# Antibody Fv designs against an IS110 family transposase

Target, an IS110 family transposase from Alphaproteobacteria: MGEHISFVGLDVHKATIAVCVAEAGRDGEVRFVGEIPNDPVALDRLAARLGRGGRALRFVYEAGPCGYGVYRHLRSRGHECVVVART

Starting Fv, with heavy (HC) and light (LC) chains each numbered sequentially: VH: EVQLVESGGGLVQPGGSLRLSCAASGFTLSNYEMHWVRQAPGKGLEWVAYIYARSGSTSYADSVKGRFTISADTSKNTAYLQMNSLRAEDTAVYYCARGGPFRFGSLGPVSSGFFAYWGQGTLVTVSS VL: DIQMTQSPSSLSASVGDRVTITCRASQSEFGWLAWYQQKPGKAPKLLIYSHNKLESGVPSRFSGSRSGTDFTLTISSLQPEDFATYYCQQYFDYDQTFGQGTKVEIK

In silico complex, binder last:
Amino acid sequence: MGEHISFVGLDVHKATIAVCVAEAGRDGEVRFVGEIPNDPVALDRLAARLGRGGRALRFVYEAGPCGYGVYRHLRSRGHECVVVART
Amino acid sequence: EVQLVESGGGLVQPGGSLRLSCAASGFTLSNYEMHWVRQAPGKGLEWVAYIYARSGSTSYADSVKGRFTISADTSKNTAYLQMNSLRAEDTAVYYCARGGPFRFGSLGPVSSGFFAYWGQGTLVTVSS
Amino acid sequence: DIQMTQSPSSLSASVGDRVTITCRASQSEFGWLAWYQQKPGKAPKLLIYSHNKLESGVPSRFSGSRSGTDFTLTISSLQPEDFATYYCQQYFDYDQTFGQGTKVEIK
């Protein structure tokens, strides 16, 4: 039941965060789903919605001008989050 | 410019088969979700299937699973819908539609689930 | 699956009227919903995505809004070319679900 993992890609900007999702495994594709405000309450609501049904989430975003604030918040709530370097 | 042109519709008897084509121009088909959406006469829109050719991902509506197969030929920039075991309730105009892309950071374009581009549709009639 | 209940199924209005069409989702916390216009014999045309973002080239008399799981398409001043059927679509969780449609007839 709890082995279904969704990857959640975040494109973090000053005021907004663009969100994409992918299912783990071969069947998944990366899909843009929409934007949320860049604030901690919106992040918590996003995580709650995407994690319904016992779905495990892994958040990913690129390091940028907004830094690690989103990372620290998500980690403080117990979510997996990876910040990747730009190439 | 982006264009989608469906073809292959026609009259077919119940139990028969038909293959629809969606010829794409103005973009590389494998970079986008390609969808089929159908509309029975006088009825609403019903999503049928999608393919994302880059990953090979597909999915189907329950009403067509096991009977329809979506595919793509990237060398021809064309998506296909193979329809087998056709039933009267499959009678509809079949549209192809393109999702995405949206630029997502430095990762480049990703698919989206809403459809900015549609073809003109092709009519499939399943009748004795 | 997220169910979409669209209302009304049809309406009649005069040129210049303010028209509202409602789509209720069984769940949708972030407004990942699109609106389409379809004229007879033609393919659907995207009007609005993300519940309130206007697609390029769509007249500003069209707008979208959300209150909880209730989504509204508004035409602020109905024009003769707005005679059409309108559909909502949710696109969350890889499911594609359309509302049943609302036919707008000009008196």
């Amino acid at each position: 039941m709890g082995e279904h993992i969704s990857f959640v890609g975040l494109d973090v900007h000053k005021a907004t965060i663009a969100v994409c999702v992918a299912e783990a495994g071969r069947d998944g594709e990366v899909r843009f789903v929409g934007e949320i405000p860049n604030d901690p309450v919106a992040l918590d609501r996003l995580a709650a919605r995407l994690g319904r049904g016992g779905r495990a989430l892994r958040f990913v975003y690129e390091a940028g001008p907004c830094g690690y604030g989103v990372y620290r918040h998500l980690r403080s709530r117990g979510h997996e989050c990876v910040v990747v370097a730009r190439t | 410019e982006v264009q989608l042109v469906e073809s292959g519709g026609g009259l077919v008897q119940p139990g028969g088969s038909l293959r629809l084509s969606c010829a794409a121009s103005g973009f590389t088909l494998s970079n986008y979700e390609m969808h089929w959406v159908r509309q029975a006469p006088g009825k609403g829109l019903e999503w049928v299937a999608y393919i994302y050719a880059r990953s090979g991902s597909t999915s189907y509506a329950d009403s067509v699973k096991g009977r329809f197969t979506i595919s793509a030929d990237t060398s021809k920039n064309t998506a296909y819908l193979q329809m087998n075991s056709l039933r009267a309730e499959d009678t509809a105009v079949y549209y192809c539609a393109r999702g995405g892309p949206f630029r997502f950071g430095s990762l480049g374009p990703v698919s989206s689930g809403f459809f900015a581009y549609w073809g003109q549709g092709t009519l499939v009639t399943v009748s004795s | 699956d997220i169910q979409m209940t669209q209302s009304p199924s049809s309406l009649s209005a005069s040129v210049g009227d303010r028209v509202t069409i409602t789509c209720r989702a069984s769940q949708s916390e972030f407004g990942w919903l699109a609106w389409y216009q379809q004229k007879p014999g033609k393919a659907p045309k995207l009007l609005i995505y993300s519940h309130n973002k206007l697609e390029s080239g769509v007249p500003s008399r069209f707008s979208g809004s959300r209150s909880g799981t209730d989504f509204t398409l508004t035409i602020s001043s109905l024009q003769p070319e707005d005679f059409a059927t309108y559909y909502c679509q949710q696109y969350f969780d890889y499911d594609q679900t359309f509302g049943q449609g609302t036919k707008v007839e000009i008196k």

All structures and outcomes here are model predictions rather than experimental results.

## LC Tyr91Leu

LC Tyr91Leu comes out behind the starting design, the initial reference. In CDR-L3, the tyrosine only grazes target Arg31 and Val33, yet with leucine the model cannot place the Fv reliably. Such light contacts do not explain the loss.

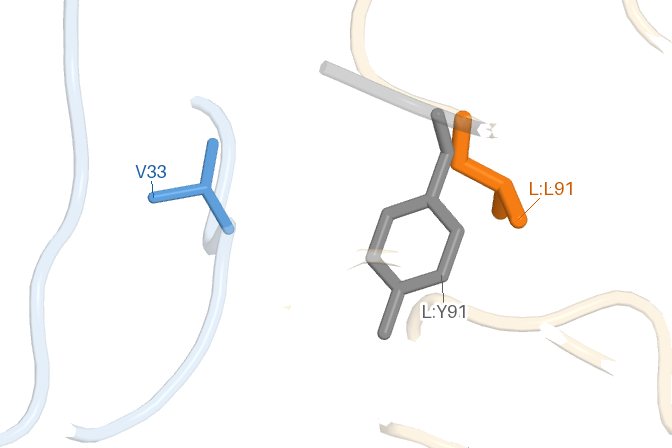
LC Tyr91Leu on the reference pose near target Val33, with the old side chain gray, the new one orange and target residues blue. In every panel, a dashed line is a polar contact in that particular model; the text counts only contacts that most of the models share.

## HC Ser111Trp

HC Ser111Trp ranks lower. This CDR-H3 serine forms a main-chain hydrogen bond with the backbone of target Phe32, on a strand. Tryptophan leaves the pose uncertain, perhaps because its bulk keeps the backbones apart.

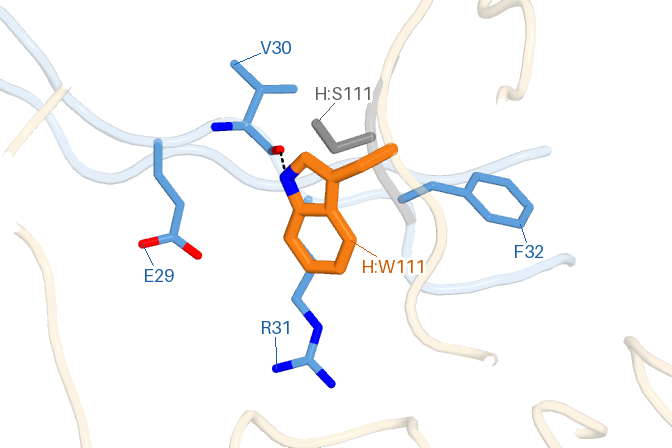
HC Ser111Trp beside target Glu29, Val30, Arg31 and Phe32.

## LC Trp32Leu

LC Trp32Leu is predicted to be damaging. The CDR-L1 tryptophan lies against target strand residues Val33 and Gly34 and reaches helical Leu46. No dependable pose emerges with leucine, which may fit this surface poorly despite being hydrophobic.

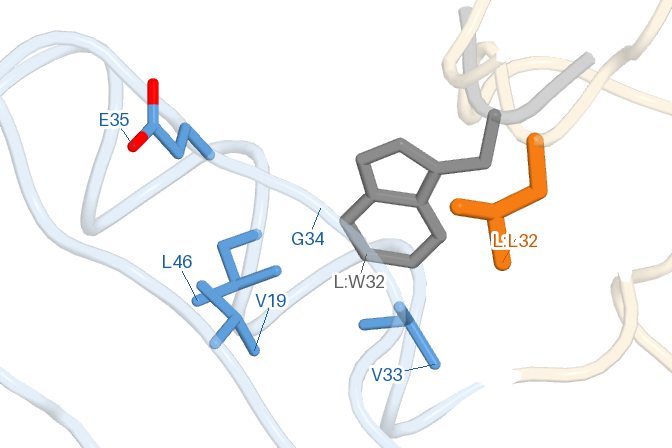
LC Trp32Leu on the reference pose, with target Val33, Gly34 and Leu46.

## LC Phe30Gly/LC Phe92Tyr

The design with LC Phe30Gly/LC Phe92Tyr ranks worse. LC Phe30 covers target Ile36 and helical Arg45, Leu46 and Arg49, while LC Phe92 meets Arg49 and Leu50. One swap removes a ring and the other adds a hydroxyl. The pose becomes unreliable, and either could be responsible.

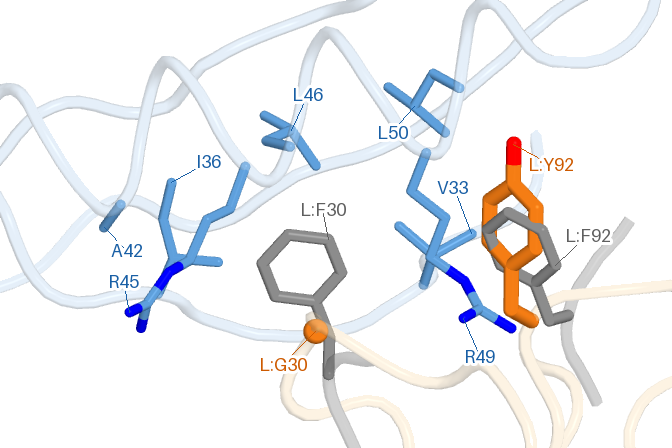
LC Phe30Gly/LC Phe92Tyr near target Ile36, Arg45, Leu46, Arg49 and Leu50.

## HC Phe102Tyr

HC Phe102Tyr comes out ahead in the prediction and becomes the reference. Both rings rest against target Phe32 from CDR-H3, so the aromatic contact survives. The hydroxyl may suit a partly exposed position, but the contacts show no clear cause for the gain.

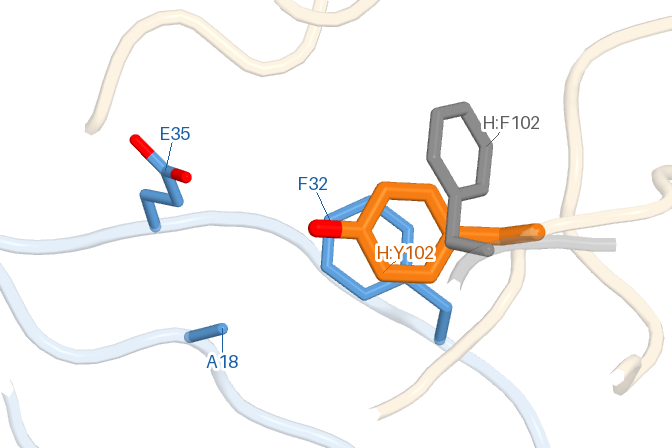
HC Phe102Tyr with target Ala18, Phe32 and Glu35.

## HC Phe104Leu

With HC Phe104Leu, the Fv is far less likely to bind, by the model. This CDR-H3 ring sits across the target's strands, touching Gly9, Leu10, Asp11, Ala18, Val19, Cys20 and Phe32. Leucine yields no trustworthy pose, suggesting that this broad patch needs a larger, flatter side chain.

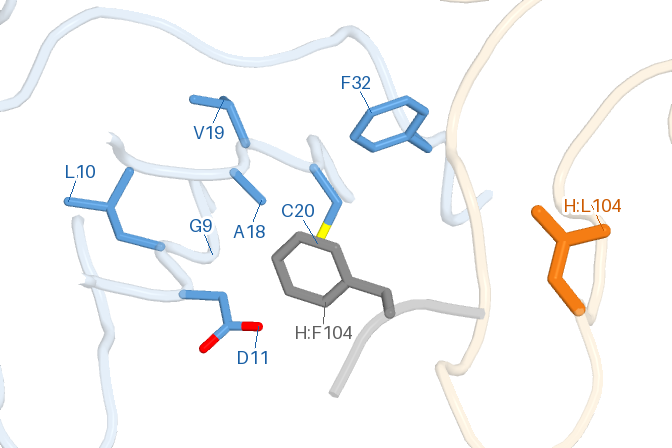
HC Phe104Leu on the reference pose, over target Gly9 to Asp11, Ala18 to Cys20 and Phe32.

## HC Phe104Ile

HC Phe104Ile ranks far lower. Isoleucine branches closer to the backbone than leucine, but it too leaves the model unsure where the Fv sits. Hydrophobicity alone seems insufficient to replace the ring on these strands.

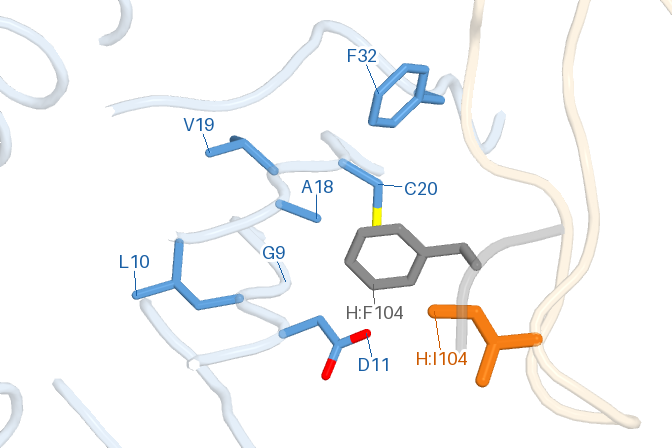
HC Phe104Ile on the reference pose, over target Gly9 to Asp11, Ala18 to Cys20 and Phe32.

## HC Ser106Asn

HC Ser106Asn falls behind the reference. The CDR-H3 serine hydrogen-bonds to target Glu62, and with asparagine the pose is unsettled. An amide can also donate to a carboxylate, so the difficulty may be its extra length or geometry.

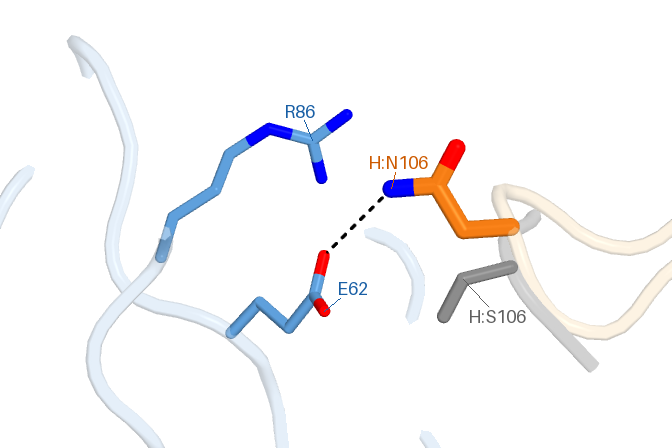
HC Ser106Asn near target Glu62 and Arg86.

## HC Ser112Asp/HC Phe114Ile

HC Ser112Asp/HC Phe114Ile ranks worse. Both original CDR-H3 residues lean on target Phe32. The Fv now adopts a different pose, where HC Asp112 brushes target Arg49 and Arg55 and HC Ile114 has no consistent partner. The added charge, the missing ring or both may disfavor the old arrangement.

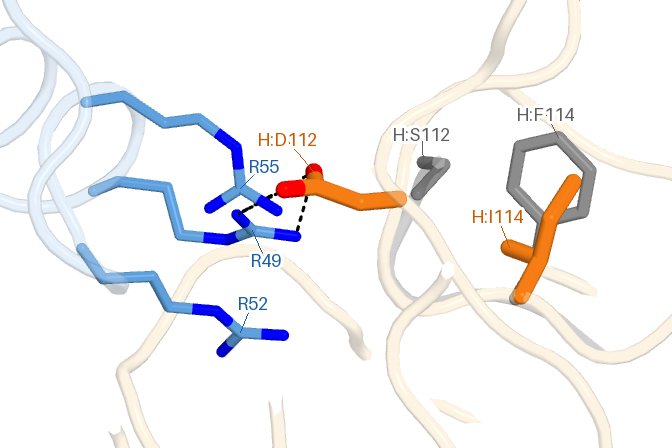
HC Ser112Asp/HC Phe114Ile, with the old binder laid onto the new pose near target Arg49, Arg52 and Arg55.

## LC Phe30Leu

The model ranks LC Phe30Leu lower. Leucine keeps target Arg45 and Leu46 and picks up Arg49, but loses Ile36, so the ring may better span helix and strand. The heavy chain also adjusts, gaining hydrogen bonds to target Gly28 and Glu29 while HC Arg54 leaves Asp27.

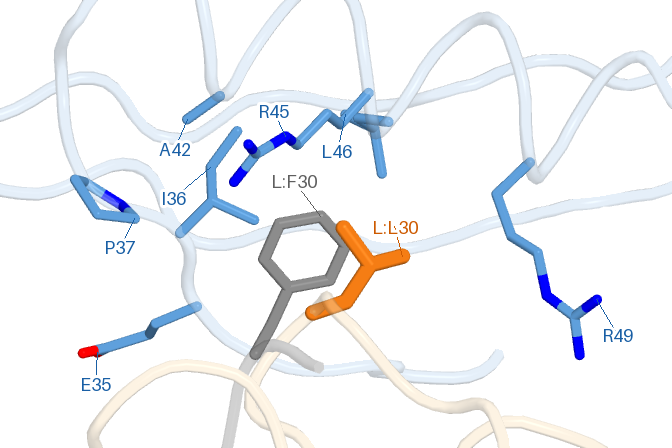
LC Phe30Leu among target Ile36, Arg45, Leu46 and Arg49.

## HC Tyr50Trp/LC Tyr94Phe

HC Tyr50Trp/LC Tyr94Phe comes out behind. The tyrosines, in CDR-H2 and CDR-L3, only skim target Glu29 and Arg31, respectively, and their replacements press more closely on them. HC Tyr102 also gains contact with target Ala18 and a hydrogen bond to Glu35. These added contacts leave the lower ranking unexplained.

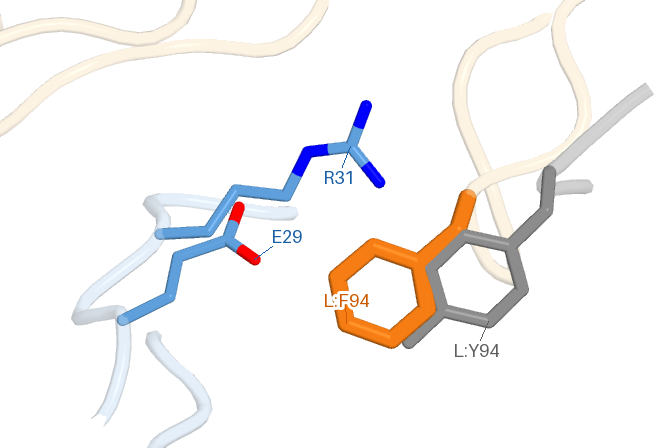
LC Tyr94Phe near target Glu29 and Arg31.

## HC Ser111Gly/LC Phe92Tyr

HC Ser111Gly/LC Phe92Tyr is predicted to be severely damaging. The serine pairs with the backbone of target Phe32 and the phenylalanine rests on Arg49, but the variant has no convincing pose. Glycine may loosen CDR-H3, or the added hydroxyl may fit poorly by the helix; neither swap is tested alone.

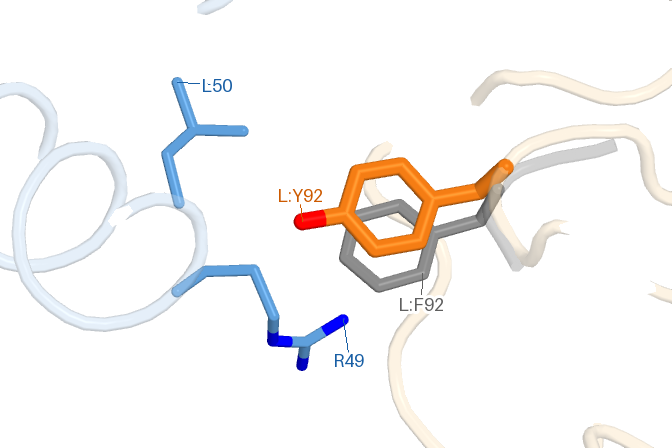
LC Phe92Tyr on the reference pose, beside target Arg49 and Leu50.

## HC Ser111Thr/LC Trp32Pro

HC Ser111Thr/LC Trp32Pro ranks far higher and becomes the reference, retaining HC Tyr102. Threonine keeps the backbone bond to target Phe32, adds hydrogen bonds to the Val30 backbone, and both touches and hydrogen-bonds to Glu29. Its small, branched side chain may favor an extended shape suited to strand pairing.

Proline stays against target Val33 and Gly34 but gives up Leu46 and tryptophan's hydrogen bond to the Glu35 backbone, which LC framework Arg66 now engages. LC Ser50 reaches target Phe32 as HC Ser112 and HC Phe114 leave it, and LC Phe30 gains Arg49. Proline might stiffen CDR-L1 in a way leucine cannot, but the gain can only be assigned to the pair.

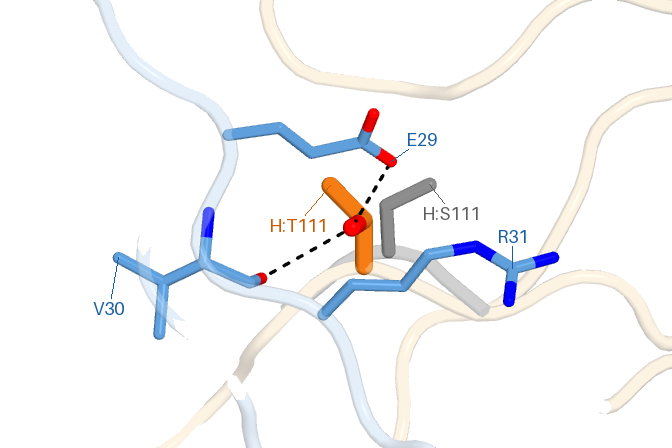
HC Ser111Thr alongside target Glu29, Val30 and Arg31.

## LC Glu55Gln

LC Glu55Gln is predicted to be tolerated, ranking about level with the reference, and is not carried forward. Neither residue at this CDR-L2 position holds a lasting target contact, which probably explains why removing the charge matters little.

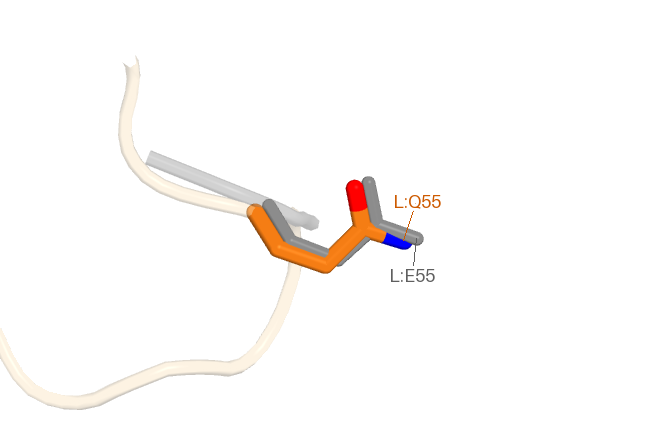
LC Glu55Gln, with no target residue close enough to draw.

## LC Tyr91Arg

LC Tyr91Arg comes out far behind. In this reference, the tyrosine lies against target Phe32 and its backbone hydrogen-bonds to Arg31. Arginine merely grazes target Val33, the pose shifts, and HC Glu33 loses its salt bridge to Arg31. A positive charge may be unwelcome near that arginine, while the earlier leucine result suggests the ring itself matters.

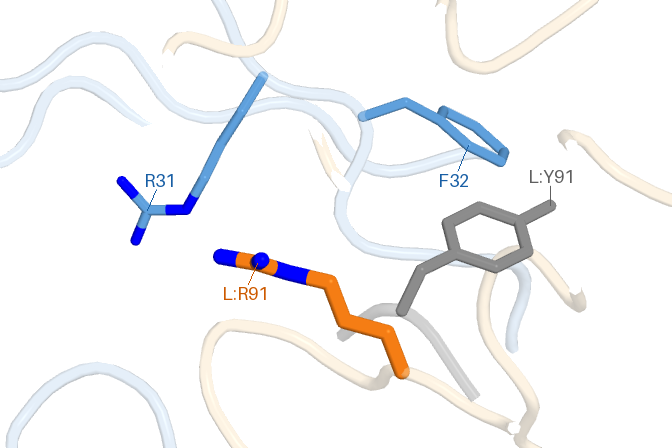
LC Tyr91Arg near target Arg31 and Phe32.

## HC Gly113Phe/LC Phe30Glu

HC Gly113Phe/LC Phe30Glu ranks much worse. The CDR-H3 glycine lightly touches target Arg31, while LC Phe30 covers Ile36, Arg45, Leu46 and Arg49. The model cannot settle on a pose. The new ring may crowd CDR-H3, and glutamate, despite the nearby arginines, offers little nonpolar cover; their effects cannot be separated.

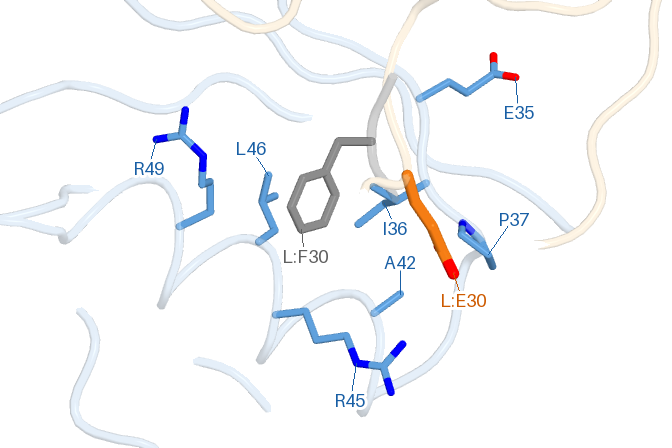
LC Phe30Glu on the reference pose, among target Ile36, Arg45, Leu46 and Arg49.

## The resulting design

The best design carries HC Phe102Tyr/HC Ser111Thr/LC Trp32Pro. It ranks far above the start, with moderate confidence in its predicted interface.

Its sequence: VH: EVQLVESGGGLVQPGGSLRLSCAASGFTLSNYEMHWVRQAPGKGLEWVAYIYARSGSTSYADSVKGRFTISADTSKNTAYLQMNSLRAEDTAVYYCARGGPYRFGSLGPVTSGFFAYWGQGTLVTVSS VL: DIQMTQSPSSLSASVGDRVTITCRASQSEFGPLAWYQQKPGKAPKLLIYSHNKLESGVPSRFSGSRSGTDFTLTISSLQPEDFATYYCQQYFDYDQTFGQGTKVEIK

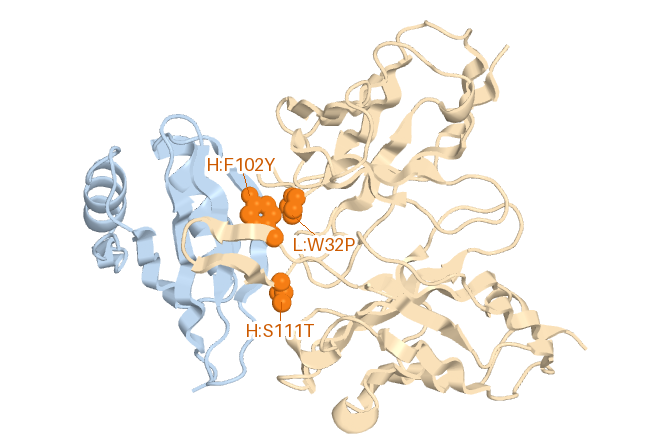
The whole complex, with the target pale blue, the binder pale orange and side chains changed from the start as orange spheres.

## What this target wants

The predictions favor phenylalanine at HC 104, spread over the target strands around Leu10 and Val19, and at LC 30, bridging Ile36 and the Arg45 to Arg49 stretch of helix. They favor tyrosines at HC 102 and LC 91 against target Phe32. Small hydroxyl side chains suit HC 106, with serine facing target Glu62, and HC 111, with threonine running along Glu29 to Phe32. That threonine is supported only together with LC Pro32.

The modelled interface also has salt bridges from HC Glu33 to target Arg31, LC Glu29 to Arg45, LC Lys53 to Glu35 and LC Asp93 to Arg49, though no swap tests these binder residues directly.

The predictions argue against leucine or isoleucine at HC 104, leucine at LC 30, 32 or 91, arginine at LC 91, tryptophan at HC 111 and asparagine at HC 106. Overall, they favor keeping the rings that cover the target's strands and helix while leaving room for close backbone pairing beside Phe32.